# Fitting a minibinder to a DUF4325 domain

The binder covers a surface where two loops meet neighbouring helices on a DUF4325 domain-containing protein from Companilactobacillus. This surface mixes exposed hydrophobic side chains, several threonines and basic residues.

Target sequence: MKKIVIQKVINNSLAVNTEQGKMVFTVINEALNHGEKITIDFTGLSTITTAFLNLSIGRLYQMNTQEELKERINVDLSTLSLYQQEKLQRVIDNVKVKIDDEKLNEG

Starting 87-residue binder: MDKLLEELLDALAAIVGEKDVKEILEKNPEFARLISELVRGIKTGTDATTTAAKIFRYLYKNFGPDAADDFLAIFLSLREERRRRRQ

The two are predicted to dock like this:
Amino acid sequence: MKKIVIQKVINNSLAVNTEQGKMVFTVINEALNHGEKITIDFTGLSTITTAFLNLSIGRLYQMNTQEELKERINVDLSTLSLYQQEKLQRVIDNVKVKIDDEKLNEG
Amino acid sequence: MDKLLEELLDALAAIVGEKDVKEILEKNPEFARLISELVRGIKTGTDATTTAAKIFRYLYKNFGPDAADDFLAIFLSLREERRRRRQ
Repeated sequence: MKKIVIQKVINNSLAVNTEQGKMVFTVINEALNHGEKITIDFTGLSTITTAFLNLSIGRLYQMNTQEELKERINVDLSTLSLYQQEKLQRVIDNVKVKIDDEKLNEG
Repeated sequence: MDKLLEELLDALAAIVGEKDVKEILEKNPEFARLISELVRGIKTGTDATTTAAKIFRYLYKNFGPDAADDFLAIFLSLREERRRRRQ
């Protein structure tokens, strides 16, 4: 199991911009491509925006099913406040809604 | 460019899209003034709550609740840092 500490990837306590989102996505995606199981650790972040989460975590769910990611990715919830946990859950849920809308429009 | 302003604009660019931030600032002088006023208020320790509320409402109306919430989180973080430095 590989632990990915977001604060150390972006070298910043504010996880808020596009470059940071791309960096974190790349690190996670490369680990997944190598068949690794990972734990995502949010220790040391004072601010986490929905925009950042969409570009880093949400993007993974756009490219993979939740079933595939469930066995490979563990989010360390103890490193997130309840507010931040809710924000992350909304990011993941919104990806699912977009996929369902696309299937409906095709039908 | 002021480092605080740059950091705020980089975060806003992620929230609303890079082209949209530049276009917003160029075509909305009042929004640009509000951003400048916010940065000045944070740096000087002046109460910037009214300014932040106007920016929040603009983002909520034009880009939705997640965009406004992201901005609020950034503003509160910056304000808390300044408050602690004065304690």

All structures and binding effects here come from computation and would have to be checked by experiment.

The binder presents helices 1 and 5 to the target. Each candidate is compared with the working design, the best so far. All substitutions are in the binder.

## 1. Asp66Asn and Ile74Leu

What happens when these two helix 5 positions change together?

Prediction: The pair is predicted to be severely damaging and is dropped. Asp66 rests against target Thr50, whereas neutral Asn66 only grazes target Arg90. Leu74 keeps isoleucine's contact with target Val16 but loses Thr49. Either the missing charge or the altered branching could be responsible.

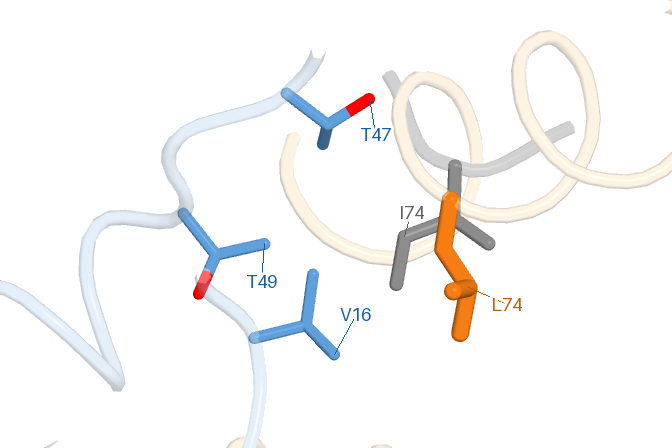
Ile74Leu near target Val16, Thr47 and Thr49, with the old side chain gray, the new one orange and target residues blue. The close-ups each come from a single predicted structure, whose polar contacts are dashed; a bond that most other predictions lack is treated as absent in the text.

## 2. Ile74Gln

How does glutamine fare at position 74?

Prediction: It is predicted to weaken binding greatly, and no reliable binding arrangement emerges. Ile74 sits against target Val16 and Thr49, where a polar amide probably makes a poor replacement for hydrocarbon. Isoleucine stays.

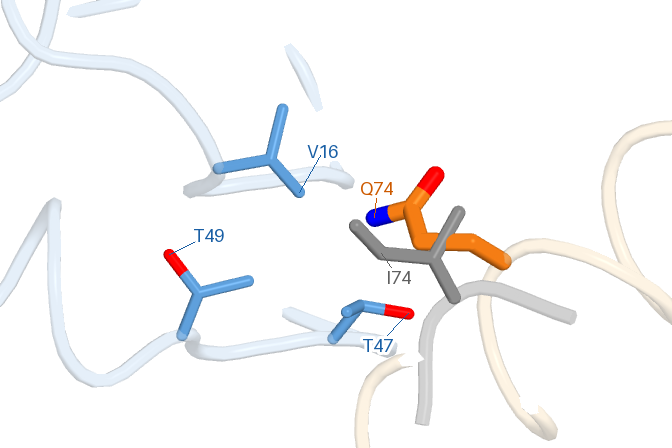
Ile74Gln beside target Val16, Thr47 and Thr49.

## 3. Asp10Lys

What does reversing this helix 1 charge do?

Prediction: The reversal is predicted to be tolerated, without a gain, so Asp10 remains. Both side chains merely brush target Asn17, suggesting that charge matters little at this edge.

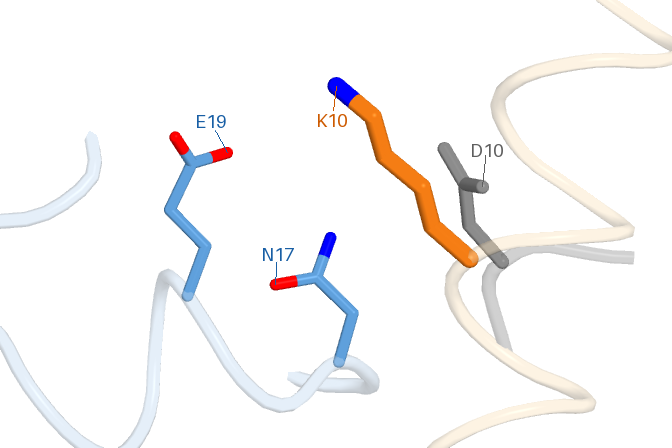
Asp10Lys with target Asn17 and Glu19.

## 4. Asp10Tyr and Asp70Glu

What follows from an aromatic ring in helix 1 and a longer acid in helix 5?

Prediction: The combination is predicted to be highly damaging and is rejected. Asp70 lies against target Thr49 and Thr50, hydrogen bonding to Thr50 and to backbone at Thr50 and Ala51. The candidate has no dependable placement. Glutamate may overshoot those backbone groups, although Tyr10 could also contribute.

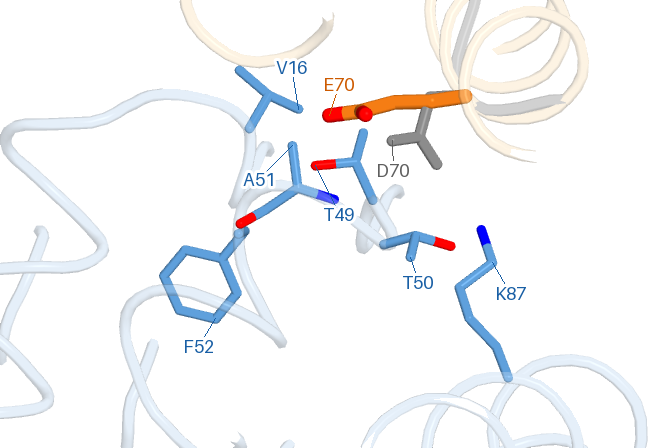
Asp70Glu overlaid on the earlier design's pose, near target Thr49, Thr50 and Ala51.

## 5. Ala11Trp

How does tryptophan perform at this helix 1 position?

Prediction: Binding is predicted to weaken sharply, so Ala11 is kept. Its methyl group nestles against target Val16, while the tryptophan candidate cannot be placed with confidence. The space is probably too tight for a large side chain.

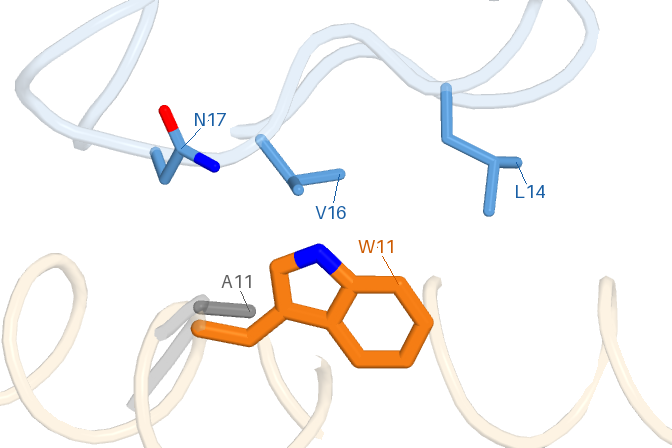
Ala11Trp beside target Leu14, Val16 and Asn17.

## 6. Asp69Glu

What is the effect of lengthening this helix 5 acid?

Prediction: The substitution is predicted to strengthen binding and enters the working design. Glu69 preserves aspartate's hydrogen bond to target Tyr83 but loses the salt bridge to Lys87. Elsewhere, binder Asp66 gains a salt bridge to target Arg90, and binder Ser77 meets target Leu14. The benefit may come from the interface settling differently.

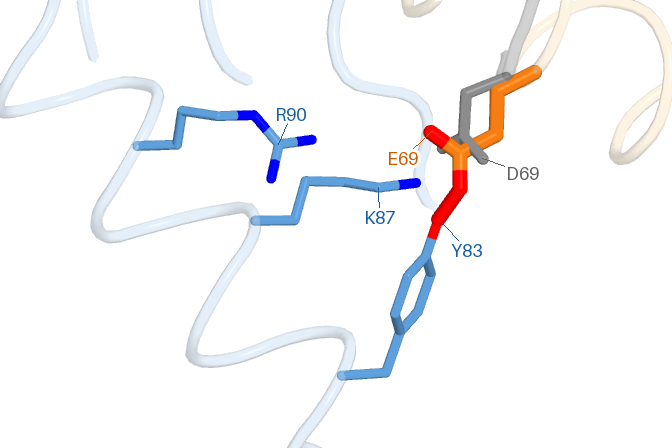
Asp69Glu with target Tyr83, Lys87 and Arg90.

## 7. Ala14Ser

What does adding a hydroxyl group here in helix 1 do?

Prediction: It is predicted to be very damaging, and alanine is retained. Binder Ala14 fits against target Asn17; with serine, the binder's position becomes uncertain. Burying a hydroxyl without a suitable partner could explain the cost.

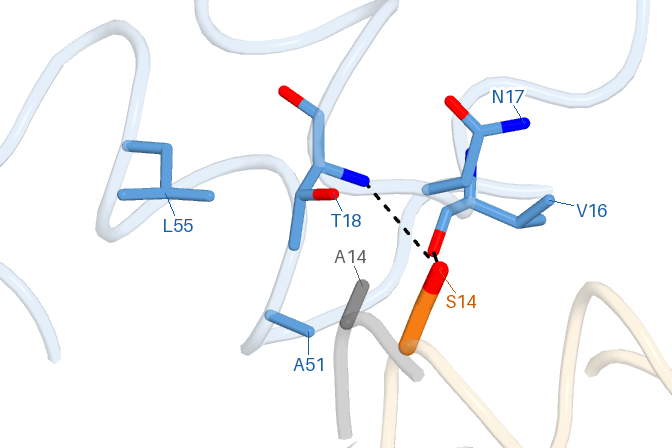
Ala14Ser among target Val16, Asn17, Thr18, Ala51 and Leu55.

## 8. Asp70Asn and Ala73Met

How do an amide and a methionine fare together in helix 5?

Prediction: They are predicted to weaken binding substantially and are discarded. Asp70 bonds to target backbone at Thr50 and Ala51, and Ala73 lightly touches target Thr47. No trustworthy arrangement replaces these contacts. Asparagine may accept backbone hydrogen bonds less well than aspartate, but methionine's share is unknown.

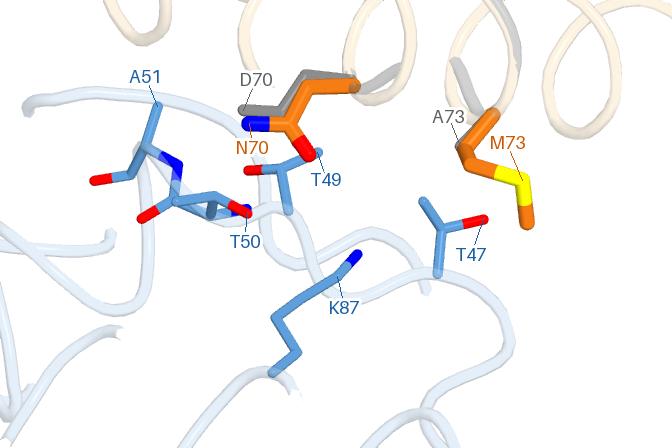
Asp70Asn and Ala73Met overlaid on the earlier design's pose, near target Thr47, Thr49, Thr50 and Ala51.

## 9. Ala73Leu

What about leucine alone at position 73?

Prediction: Leucine is predicted to be advantageous and is carried forward. Alanine only skims target Thr47, while leucine also reaches Ile48 and Lys87, all lightly. Binder Glu69 now leans against target Tyr83 too. Leucine plausibly fills spare room and steadies its neighbour.

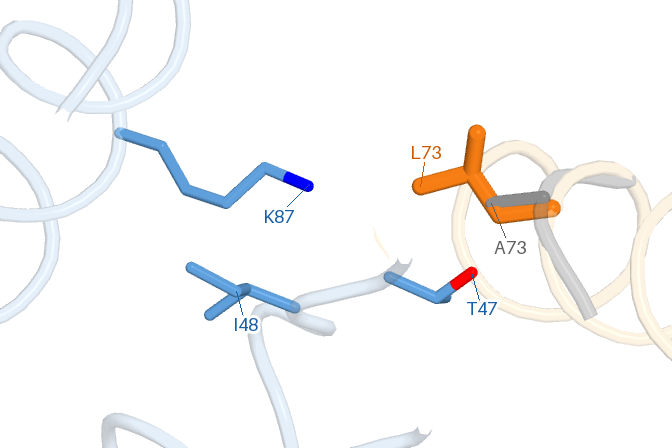
Ala73Leu with target Thr47, Ile48 and Lys87.

## 10. Ile74Val and Arg82Glu

What comes of pairing a smaller side chain with a charge reversal in helix 5?

Prediction: The pair is predicted to strengthen binding, and both join the working design. Val74 holds on to target Val16 while giving up Thr49, and binder Glu69 gains a salt bridge to target Lys87. Neither residue at position 82 makes lasting target contact. Closer seating or altered overall charge might help, but neither substitution can be credited separately.

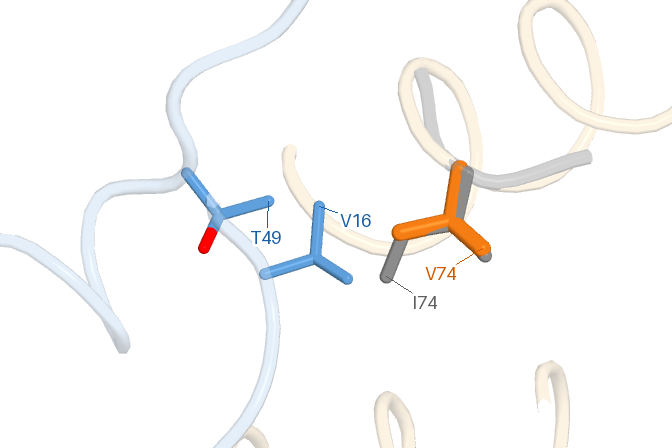
Ile74Val beside target Val16 and Thr49.

## 11. Glu81Asp

What does shortening this helix 5 acid change?

Prediction: It is predicted to be tolerated, with no advantage, so Glu81 stays. Glutamate lies against target Leu14, which aspartate scarcely reaches. That contact appears to contribute little.

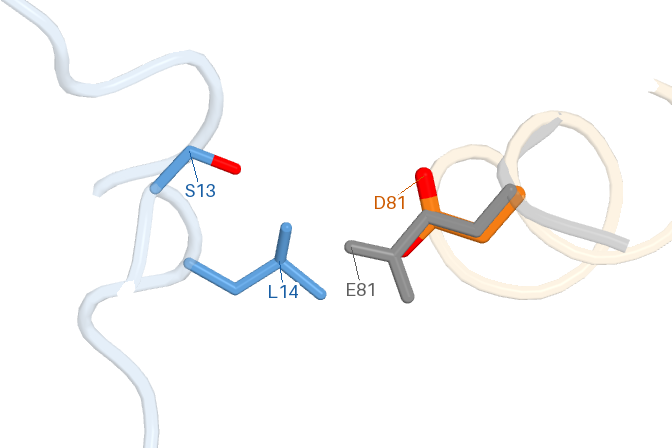
Glu81Asp near target Ser13 and Leu14.

## 12. Glu69Pro and Val74Trp

How does helix 5 respond to proline and tryptophan?

Prediction: This candidate is predicted to be severely damaging and is set aside, with no convincing placement on the target. Proline can distort a helix and cannot reproduce Glu69's bonds to target Tyr83, Lys87 and Arg90. Tryptophan may also crowd target Val16, which Val74 touches.

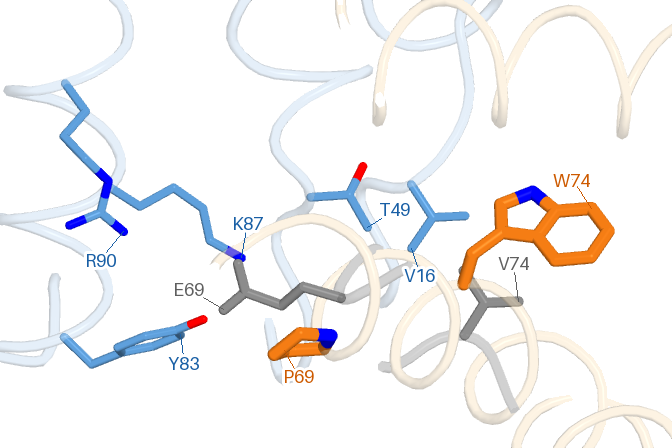
Glu69Pro and Val74Trp with target Val16, Thr49, Tyr83, Lys87 and Arg90.

## 13. Leu73Phe and Val74Phe

What is the result of two adjacent phenylalanines?

Prediction: A large weakening of binding is predicted, so neither is adopted. Leu73 brushes target Thr47, Ile48, Tyr83 and Lys87, and Val74 meets target Val16. The candidate lacks a reliable fit, perhaps because one or both rings hold the helix away.

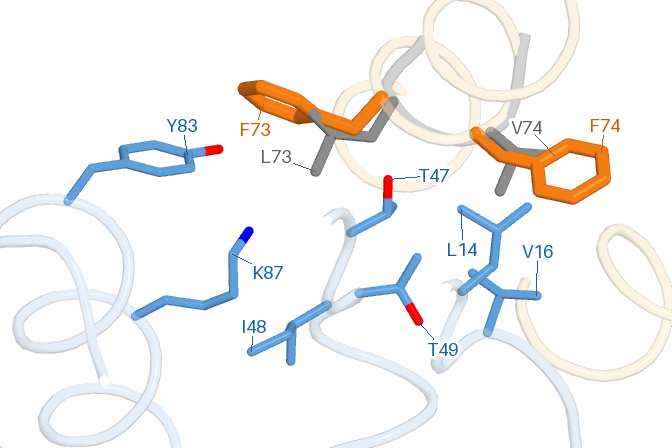
Leu73Phe and Val74Phe overlaid on the earlier design's pose, near target Val16, Thr47, Ile48, Tyr83 and Lys87.

## 14. Ala11Gln

How does a flexible polar side chain do at position 11?

Prediction: Glutamine is predicted to be strongly damaging, and Ala11 remains. Alanine's contact with target Val16 gives way to an uncertain arrangement. Glutamine and tryptophan differ chemically but both exceed alanine in size, which points to limited room.

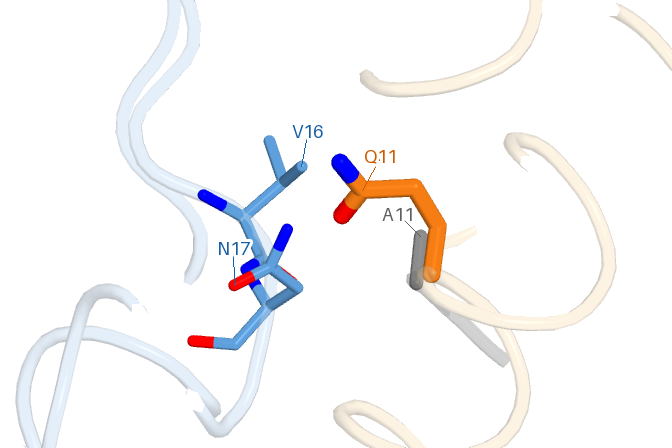
Ala11Gln overlaid on the earlier design's pose, beside target Val16 and Asn17.

## 15. Ala14Tyr and Glu69Met

What happens with tyrosine in helix 1 and methionine in helix 5?

Prediction: Together they are predicted to weaken binding drastically and are not kept. No credible arrangement is found. Tyrosine may not fit where binder Ala14 meets target Asn17 and Thr18, and methionine cannot form Glu69's salt bridges to target Lys87 and Arg90. Either could account for the loss.

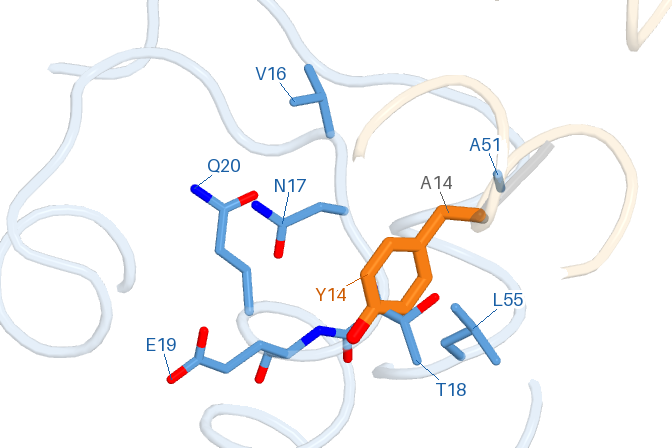
Ala14Tyr among target Val16, Asn17, Thr18, Ala51 and Leu55.

## 16. Glu81Met

What does a hydrophobic side chain do at position 81?

Prediction: Methionine is predicted to be tolerated but no better, leaving Glu81 in place. Both rest against target Leu14, so this position seems to need no particular charge.

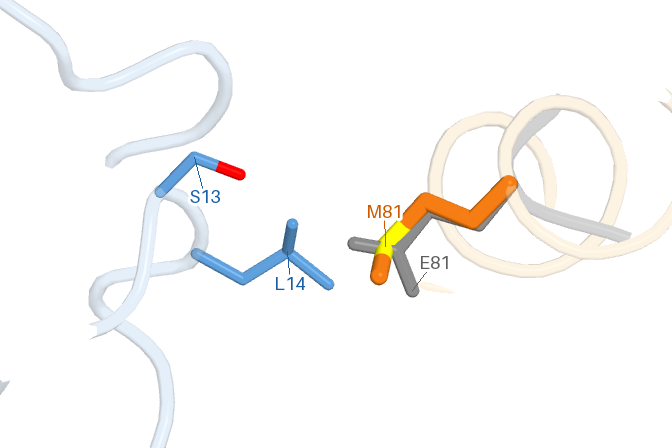
Glu81Met near target Ser13 and Leu14.

## The resulting design

The best design is candidate 10, carrying Asp69Glu, Ala73Leu, Ile74Val and Arg82Glu. It is predicted to bind far better than the starting design, with a confidently modelled interface.

Final sequence: MDKLLEELLDALAAIVGEKDVKEILEKNPEFARLISELVRGIKTGTDATTTAAKIFRYLYKNFGPDAAEDFLLVFLSLREEERRRRQ

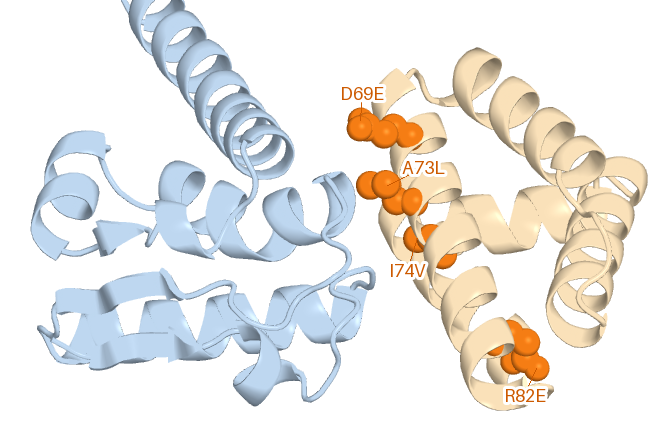
The final complex, with the target pale blue, the binder pale orange and side chains that differ from the start as orange spheres.

## What this target wants

The predictions favor compact side chains against the target's Val16–Asn17 loop: alanine at binder positions 11 and 14, and valine or isoleucine at 74. Leucine is preferred to alanine at 73.

They also favor acids along helix 5. Binder Asp66 pairs with target Arg90, Glu69 engages target Tyr83, Lys87 and Arg90, and Asp70 bonds to target backbone at Thr50 and Ala51. Support for the two aspartates rests on contacts and paired substitutions. Binder Ser77, never varied, adds a hydrogen bond to target Thr47. Positions 10 and 81 appear more permissive.

The predictions argue against bulk at 11 and polar replacements at 14 or 74. Less certainly, since these changes come only in pairs, they discourage aromatic rings at 14, 73 or 74, removing the acids at 66, 69 or 70, and lengthening Asp70.